# A Minibinder Against the Loops and Helices of NrdI

A phenylalanine on a helix of the target, NrdI from Erysipelotrichaceae, offered an aromatic face amid largely polar loops. An 86-residue minibinder met this site with two helices and an amino-terminal tail.

Target sequence: MKLVYASRTGNVEKLVNRLNADNVLKITTGEETVDEPVLLITYTDGVGQLPAIVAAFVEKNRPYVKAAAVSGNKERHPNTFGFAANVLKDTYQVPVLTIFNKDGDEETDAVIRNALNA

Starting binder sequence: DDGGGTFEFDASDPQVLKSLRYLFKSFVDVHQEISASKDKSAKAIKDKKAFIADMKEFLSQLKKYAKEANSEEVANMAAKIEKLLQ

Every structure here was computed, and every effect came from comparing modelled interfaces rather than from measurement. Each candidate carried one replacement in the incumbent, the best binder so far.

## The second helix and the amino-terminal tail

For binding to the target, Asp54Thr was predicted to be harmful. On the binder's second helix, aspartate had rested against target Val47 and Thr80 and hydrogen-bonded to His77 and Thr80. Threonine kept Val47 and His77 but lost Thr80, suggesting that the carboxylate was better at bridging this loop. The starting design remained the incumbent.

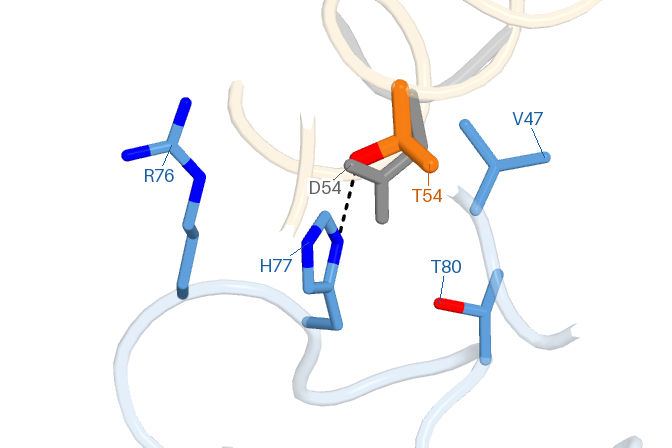
Asp54Thr, with the old side chain gray, the new one orange, and target Val47, Arg76, His77 and Thr80 blue. Dashes in these pictures mark polar contacts in a single prediction; a bond that most other predictions lack is treated as absent in the text.

What Asp2Gln produced was weaker predicted binding. The tail's aspartate had made a backbone-to-backbone hydrogen bond with target Asn73. Glutamine reached further, to target Thr44, His77, Thr80 and Gly82, while binder Asp1 lost some contacts. Accommodating the longer side chain may have cost more than its new bonds returned.

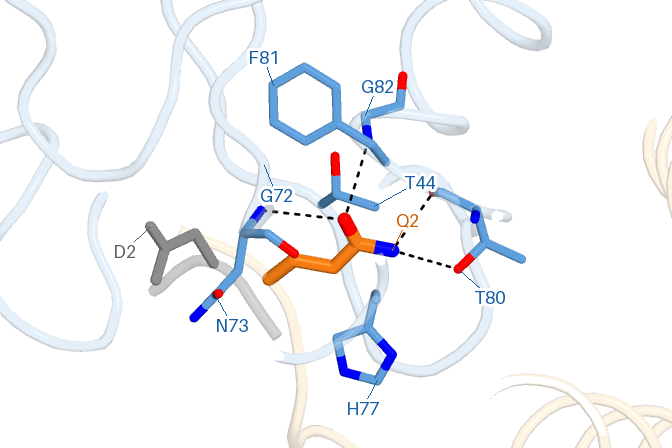
Asp2Gln among target Thr44, Asn73, His77, Thr80 and Gly82.

When Asp1Glu was introduced into the incumbent, modelled binding held steady. The terminal aspartate had hydrogen-bonded to target Ser7, Thr9 and the backbone from Arg8 through Val12, a natural cradle for an anion. Glutamate exchanged that network for a backbone hydrogen bond to target Arg8 and a salt bridge with Arg76. Like every candidate that merely tied, it was not carried forward.

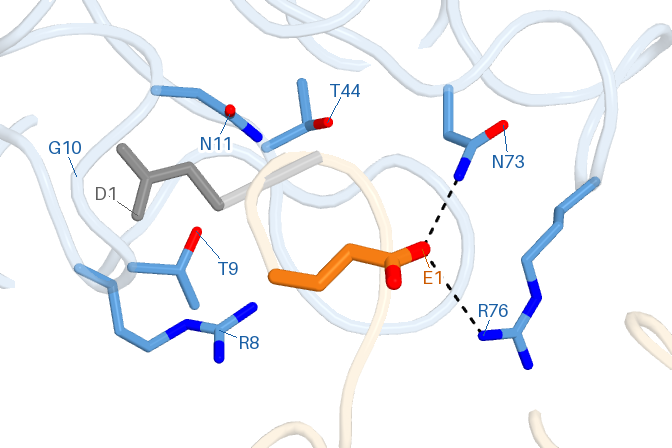
Asp1Glu near target Arg8, Thr9, Asn11 and Arg76.

The prediction for Asp1Arg was flat. Arginine reversed the charge and only grazed target Arg8 and Thr9, which implied that the aspartate's elaborate network contributed little.

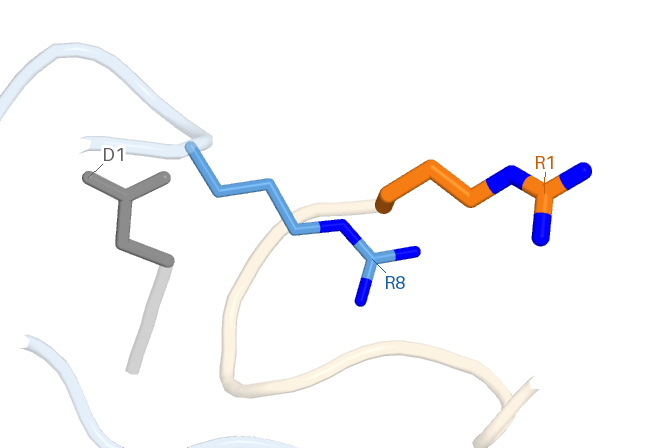
Asp1Arg beside target Arg8, with the old binder laid onto the new pose.

Phe51Arg was severely harmful to predicted binding. The second-helix phenylalanine had lain against target Asn79 and Thr80, and with arginine the binder could not be placed reliably. A flexible, charged side chain was probably a poor substitute for a ring that covered this loop.

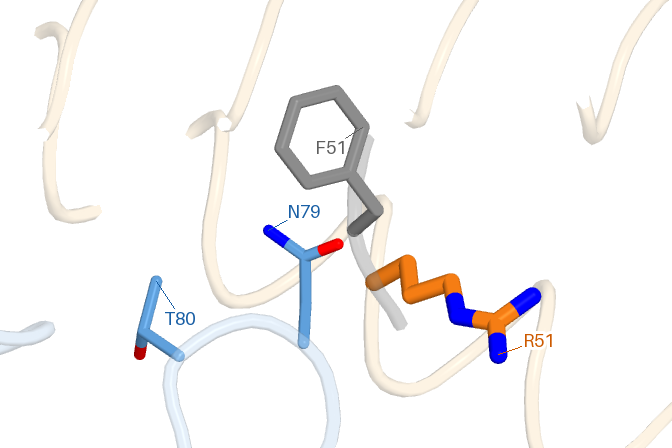
Phe51Arg with target Asn79 and Thr80.

What Asp1Leu produced was essentially unaltered binding in the model. Leucine, unable to make the aspartate's side-chain hydrogen bonds, merely brushed target Arg8, Thr9 and Asn73. Binder Asp2 picked up bonds to target Arg8 and Thr9, so the tail seemed able to rearrange at little cost.

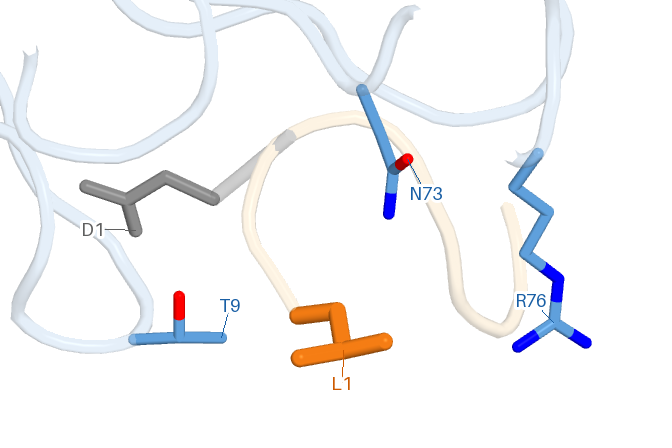
Asp1Leu near target Thr9, Asn73 and Arg76, with the old binder superposed on the new pose.

With Asp2Ser in the incumbent, computed binding stayed level. Serine traded the backbone bond with target Asn73 for hydrogen bonds to Ser71 and contact with Gly72, apparently an even exchange for a small polar residue.

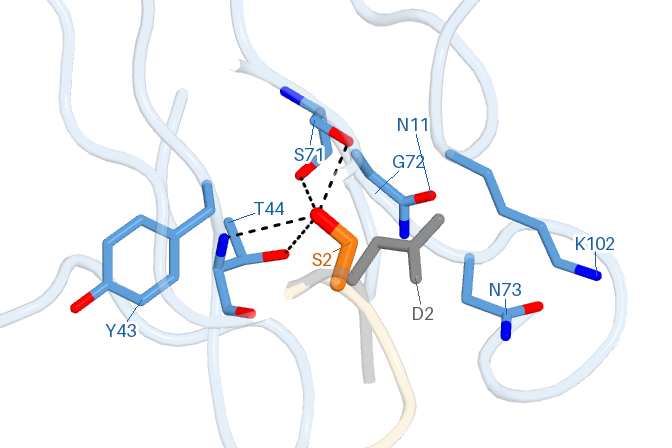
Asp2Ser among target Ser71, Gly72 and Asn73.

## Around the rim of the site

The call for Ile34Phe was that predicted binding went down. Isoleucine, on the binder's first helix, had scarcely reached target Asn79. Phenylalanine pressed against it, while binder Asp1 lost some hydrogen bonds. The ring may have been too bulky for this polar edge, though the contacts did not settle the cause.

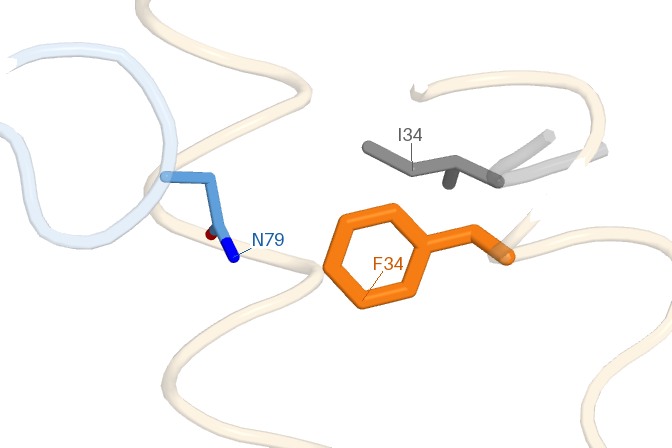
Ile34Phe beside target Asn79.

For binding to the target, Phe51Asn was computed to be detrimental. The ring that had covered target Asn79 and Thr80 was gone, and no dependable arrangement of the complex emerged. The penalty was milder than with arginine, but both results pointed to a need for nonpolar surface here.

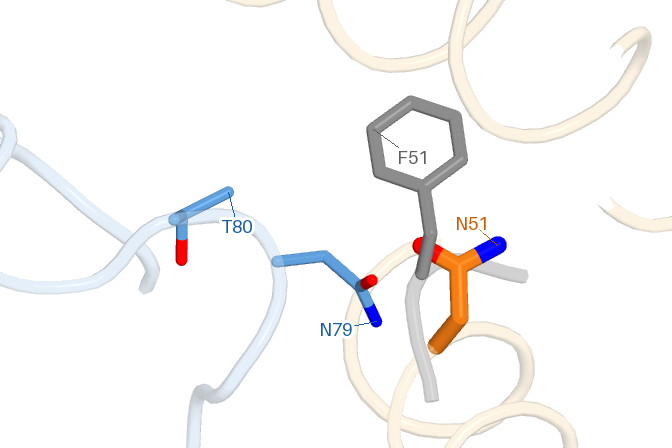
Phe51Asn with target Asn79 and Thr80.

Lys18Ile yielded about the same predicted binding. The first-helix lysine had held no lasting contact, whereas isoleucine leaned on target Thr91. Binder Gln15 gained a hydrogen bond to target Tyr92 and binder Asp1 lost contacts, with no evident net effect.

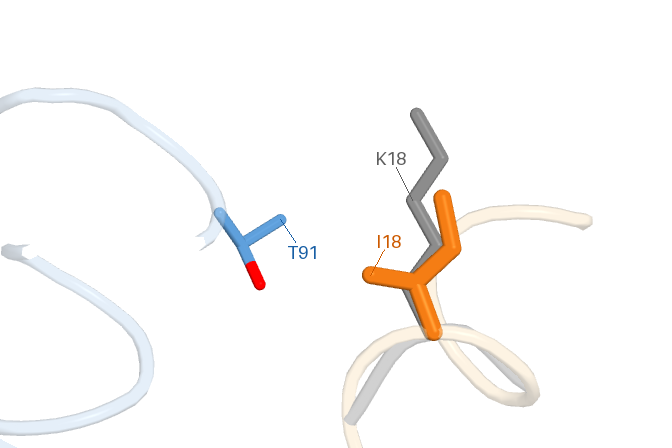
Lys18Ile beside target Thr91, with the old binder laid onto the new pose.

When Asp2Ala entered the tail, modelled binding held steady. Alanine gave up the backbone bond to target Asn73 and only skimmed the surrounding residues. Taken with serine and glutamine, it suggested that modest size mattered more here than charge.

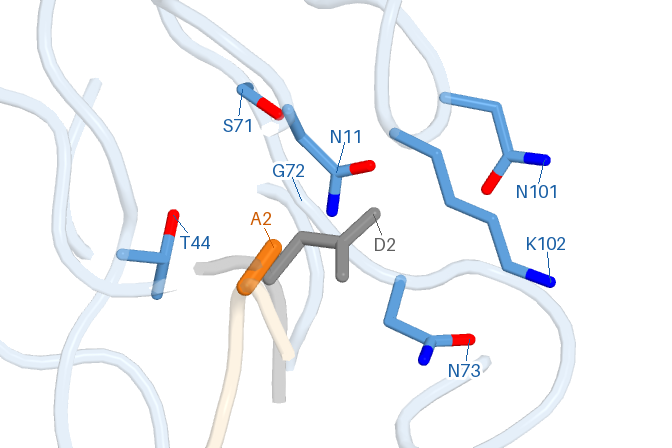
Asp2Ala among target Asn11, Thr44, Ser71, Gly72 and Asn73.

For Ile34Ser, expected binding was flat. Serine lost even the isoleucine's faint touch on target Asn79, so this position apparently did not need to engage the target.

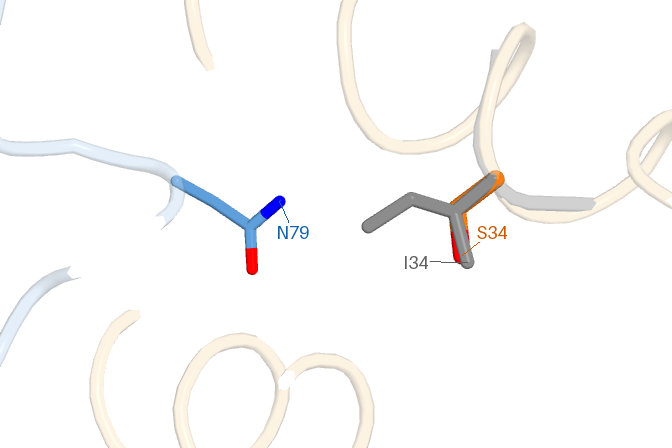
Ile34Ser near target Asn79.

Asp54Gln was predicted to be very damaging. Where aspartate had linked target His77 and Thr80, glutamine left the binder's placement uncertain. Glutamine is longer and uncharged, and threonine had also fallen short, so the loop probably preferred a compact carboxylate.

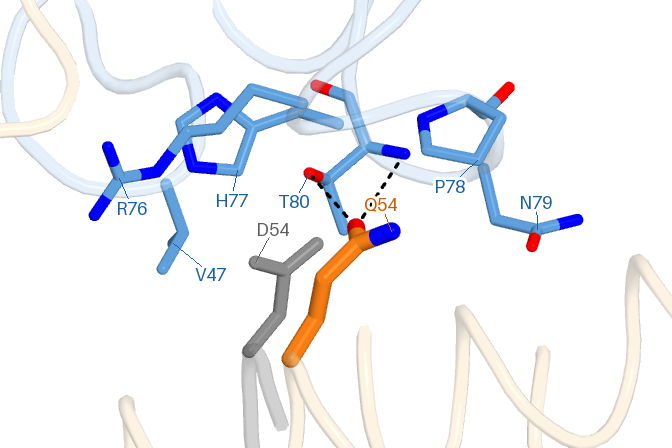
Asp54Gln with target Val47 and the loop from Arg76 to Thr80.

## The face of the first helix

What Ser19Gln produced was much tighter predicted binding, and this candidate became the incumbent. Serine had made no steady contact. Glutamine extended to lie against target Gln49, Leu50 and Val87 and hydrogen-bonded to the Leu50 backbone. Its length plausibly filled a gap while its amide satisfied a main-chain partner. Elsewhere, binder Gln15, Lys18 and Phe58 gained contacts with target Tyr92, Thr91 and Val47, respectively, although binder Asp1 shed some hydrogen bonds.

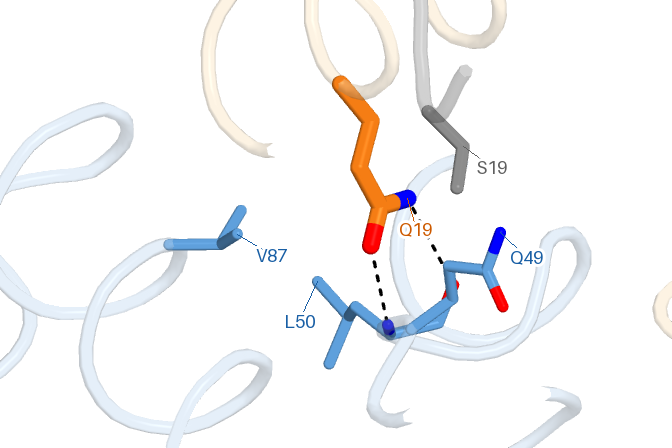
Ser19Gln with target Gln49, Leu50 and Val87.

When Tyr22Val was introduced into that incumbent, modelled binding improved, and the replacement was kept. Valine preserved the tyrosine's packing against target Asn86, Val87 and Asp90 but gave up its hydrogen bond to Asp90. Binder Leu23 now touched target Val87, and binder Ser26 hydrogen-bonded to target Asn86. The smaller side chain may have let the opposing helices settle closer together.

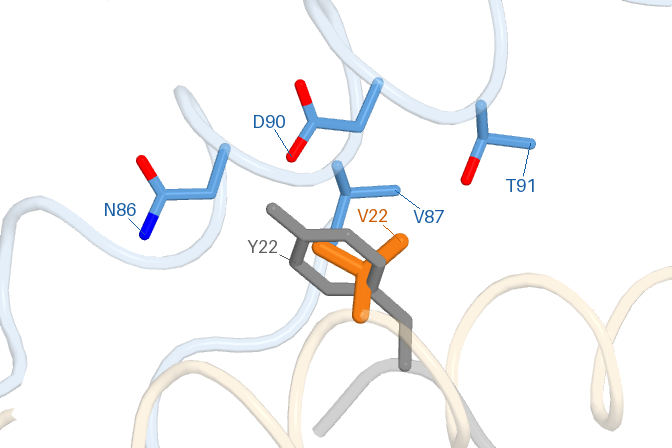
Tyr22Val facing target Asn86, Val87, Asp90 and Thr91.

The call for Leu20Phe was that predicted binding went up, making this candidate the incumbent. Leucine had lacked a stable partner on the target, and phenylalanine only grazed target Gln49. Packing of binder Gln15 on target Glu59, and of binder Leu23 on target Val87, was lost. The contacts did not explain the gain.

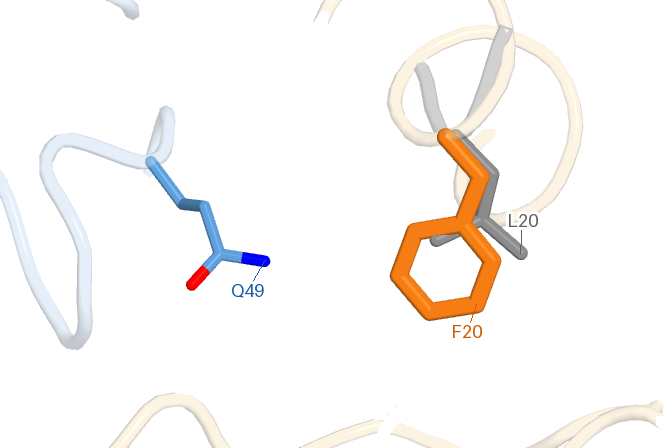
Leu20Phe near target Gln49.

For computed binding, Phe27Ile was inconsequential, and phenylalanine stayed. The ring had spanned target Val47, Thr80 and Phe83, of which isoleucine retained only Phe83. New packing of binder Leu23 on target Val87, and of binder Glu57 on target Gly46, may have compensated.

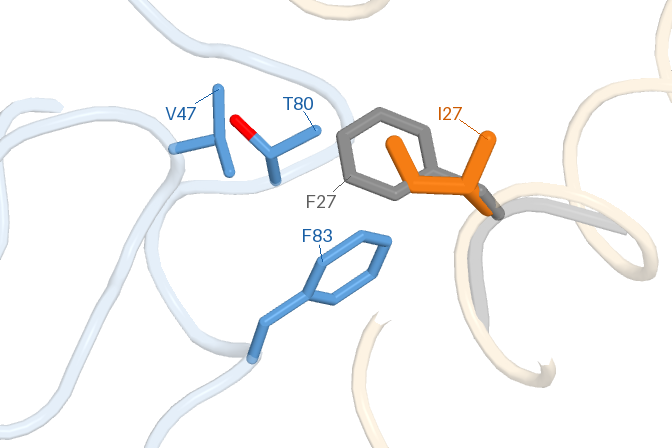
Phe27Ile with target Val47, Thr80 and Phe83.

## The glycine stretch of the tail

Gly4Ser left predicted binding essentially unaltered. Glycine had lightly touched target Arg8 and Arg76, and serine brushed only Arg76, its hydroxyl finding no steady partner on the target.

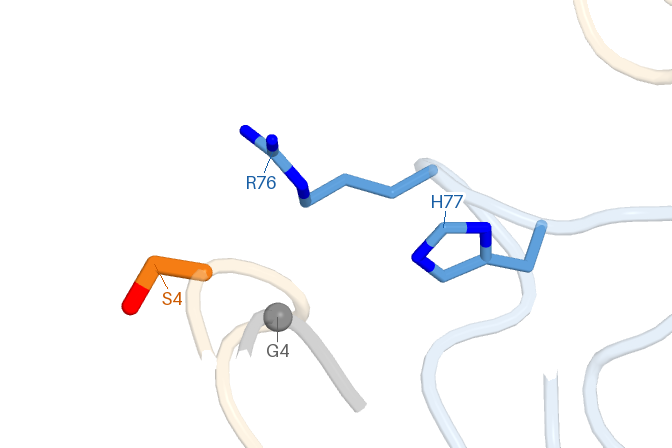
Gly4Ser near target Arg76 and His77.

## The interface as a whole

The best design of the series combined Ser19Gln, Leu20Phe and Tyr22Val. It was predicted to bind far better than the start, with a confidently modelled interface.

Final binder sequence: DDGGGTFEFDASDPQVLKQFRVLFKSFVDVHQEISASKDKSAKAIKDKKAFIADMKEFLSQLKKYAKEANSEEVANMAAKIEKLLQ

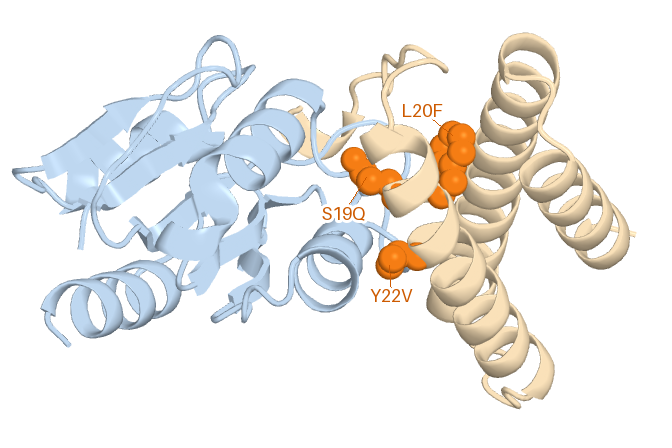
The final complex, with the target pale blue, the binder pale orange, and side chains that differ from the start as orange spheres.

On the binder's first helix, the predictions favored a glutamine at position 19, long enough to reach the backbone of target Leu50. They also favored a compact valine over tyrosine at 22, against target Asn86, Val87 and Asp90, and phenylalanine at 20, for reasons that remained unclear. Binder Leu23, Ser26, Phe27 and Val30 covered the target's helical phenylalanine, Phe83, and a branched aliphatic residue served about as well as the ring at 27.

On the second helix, they favored an aromatic ring at 51 against target Asn79 and Thr80, and a short carboxylate at 54 bridging target His77 and Thr80. The tail tolerated most replacements despite its many hydrogen bonds. The changes to avoid in the binder, by these predictions, were polar or charged residues at 51, neutral substitutes for Asp54, a bulky ring at 34 and a long side chain such as glutamine at 2.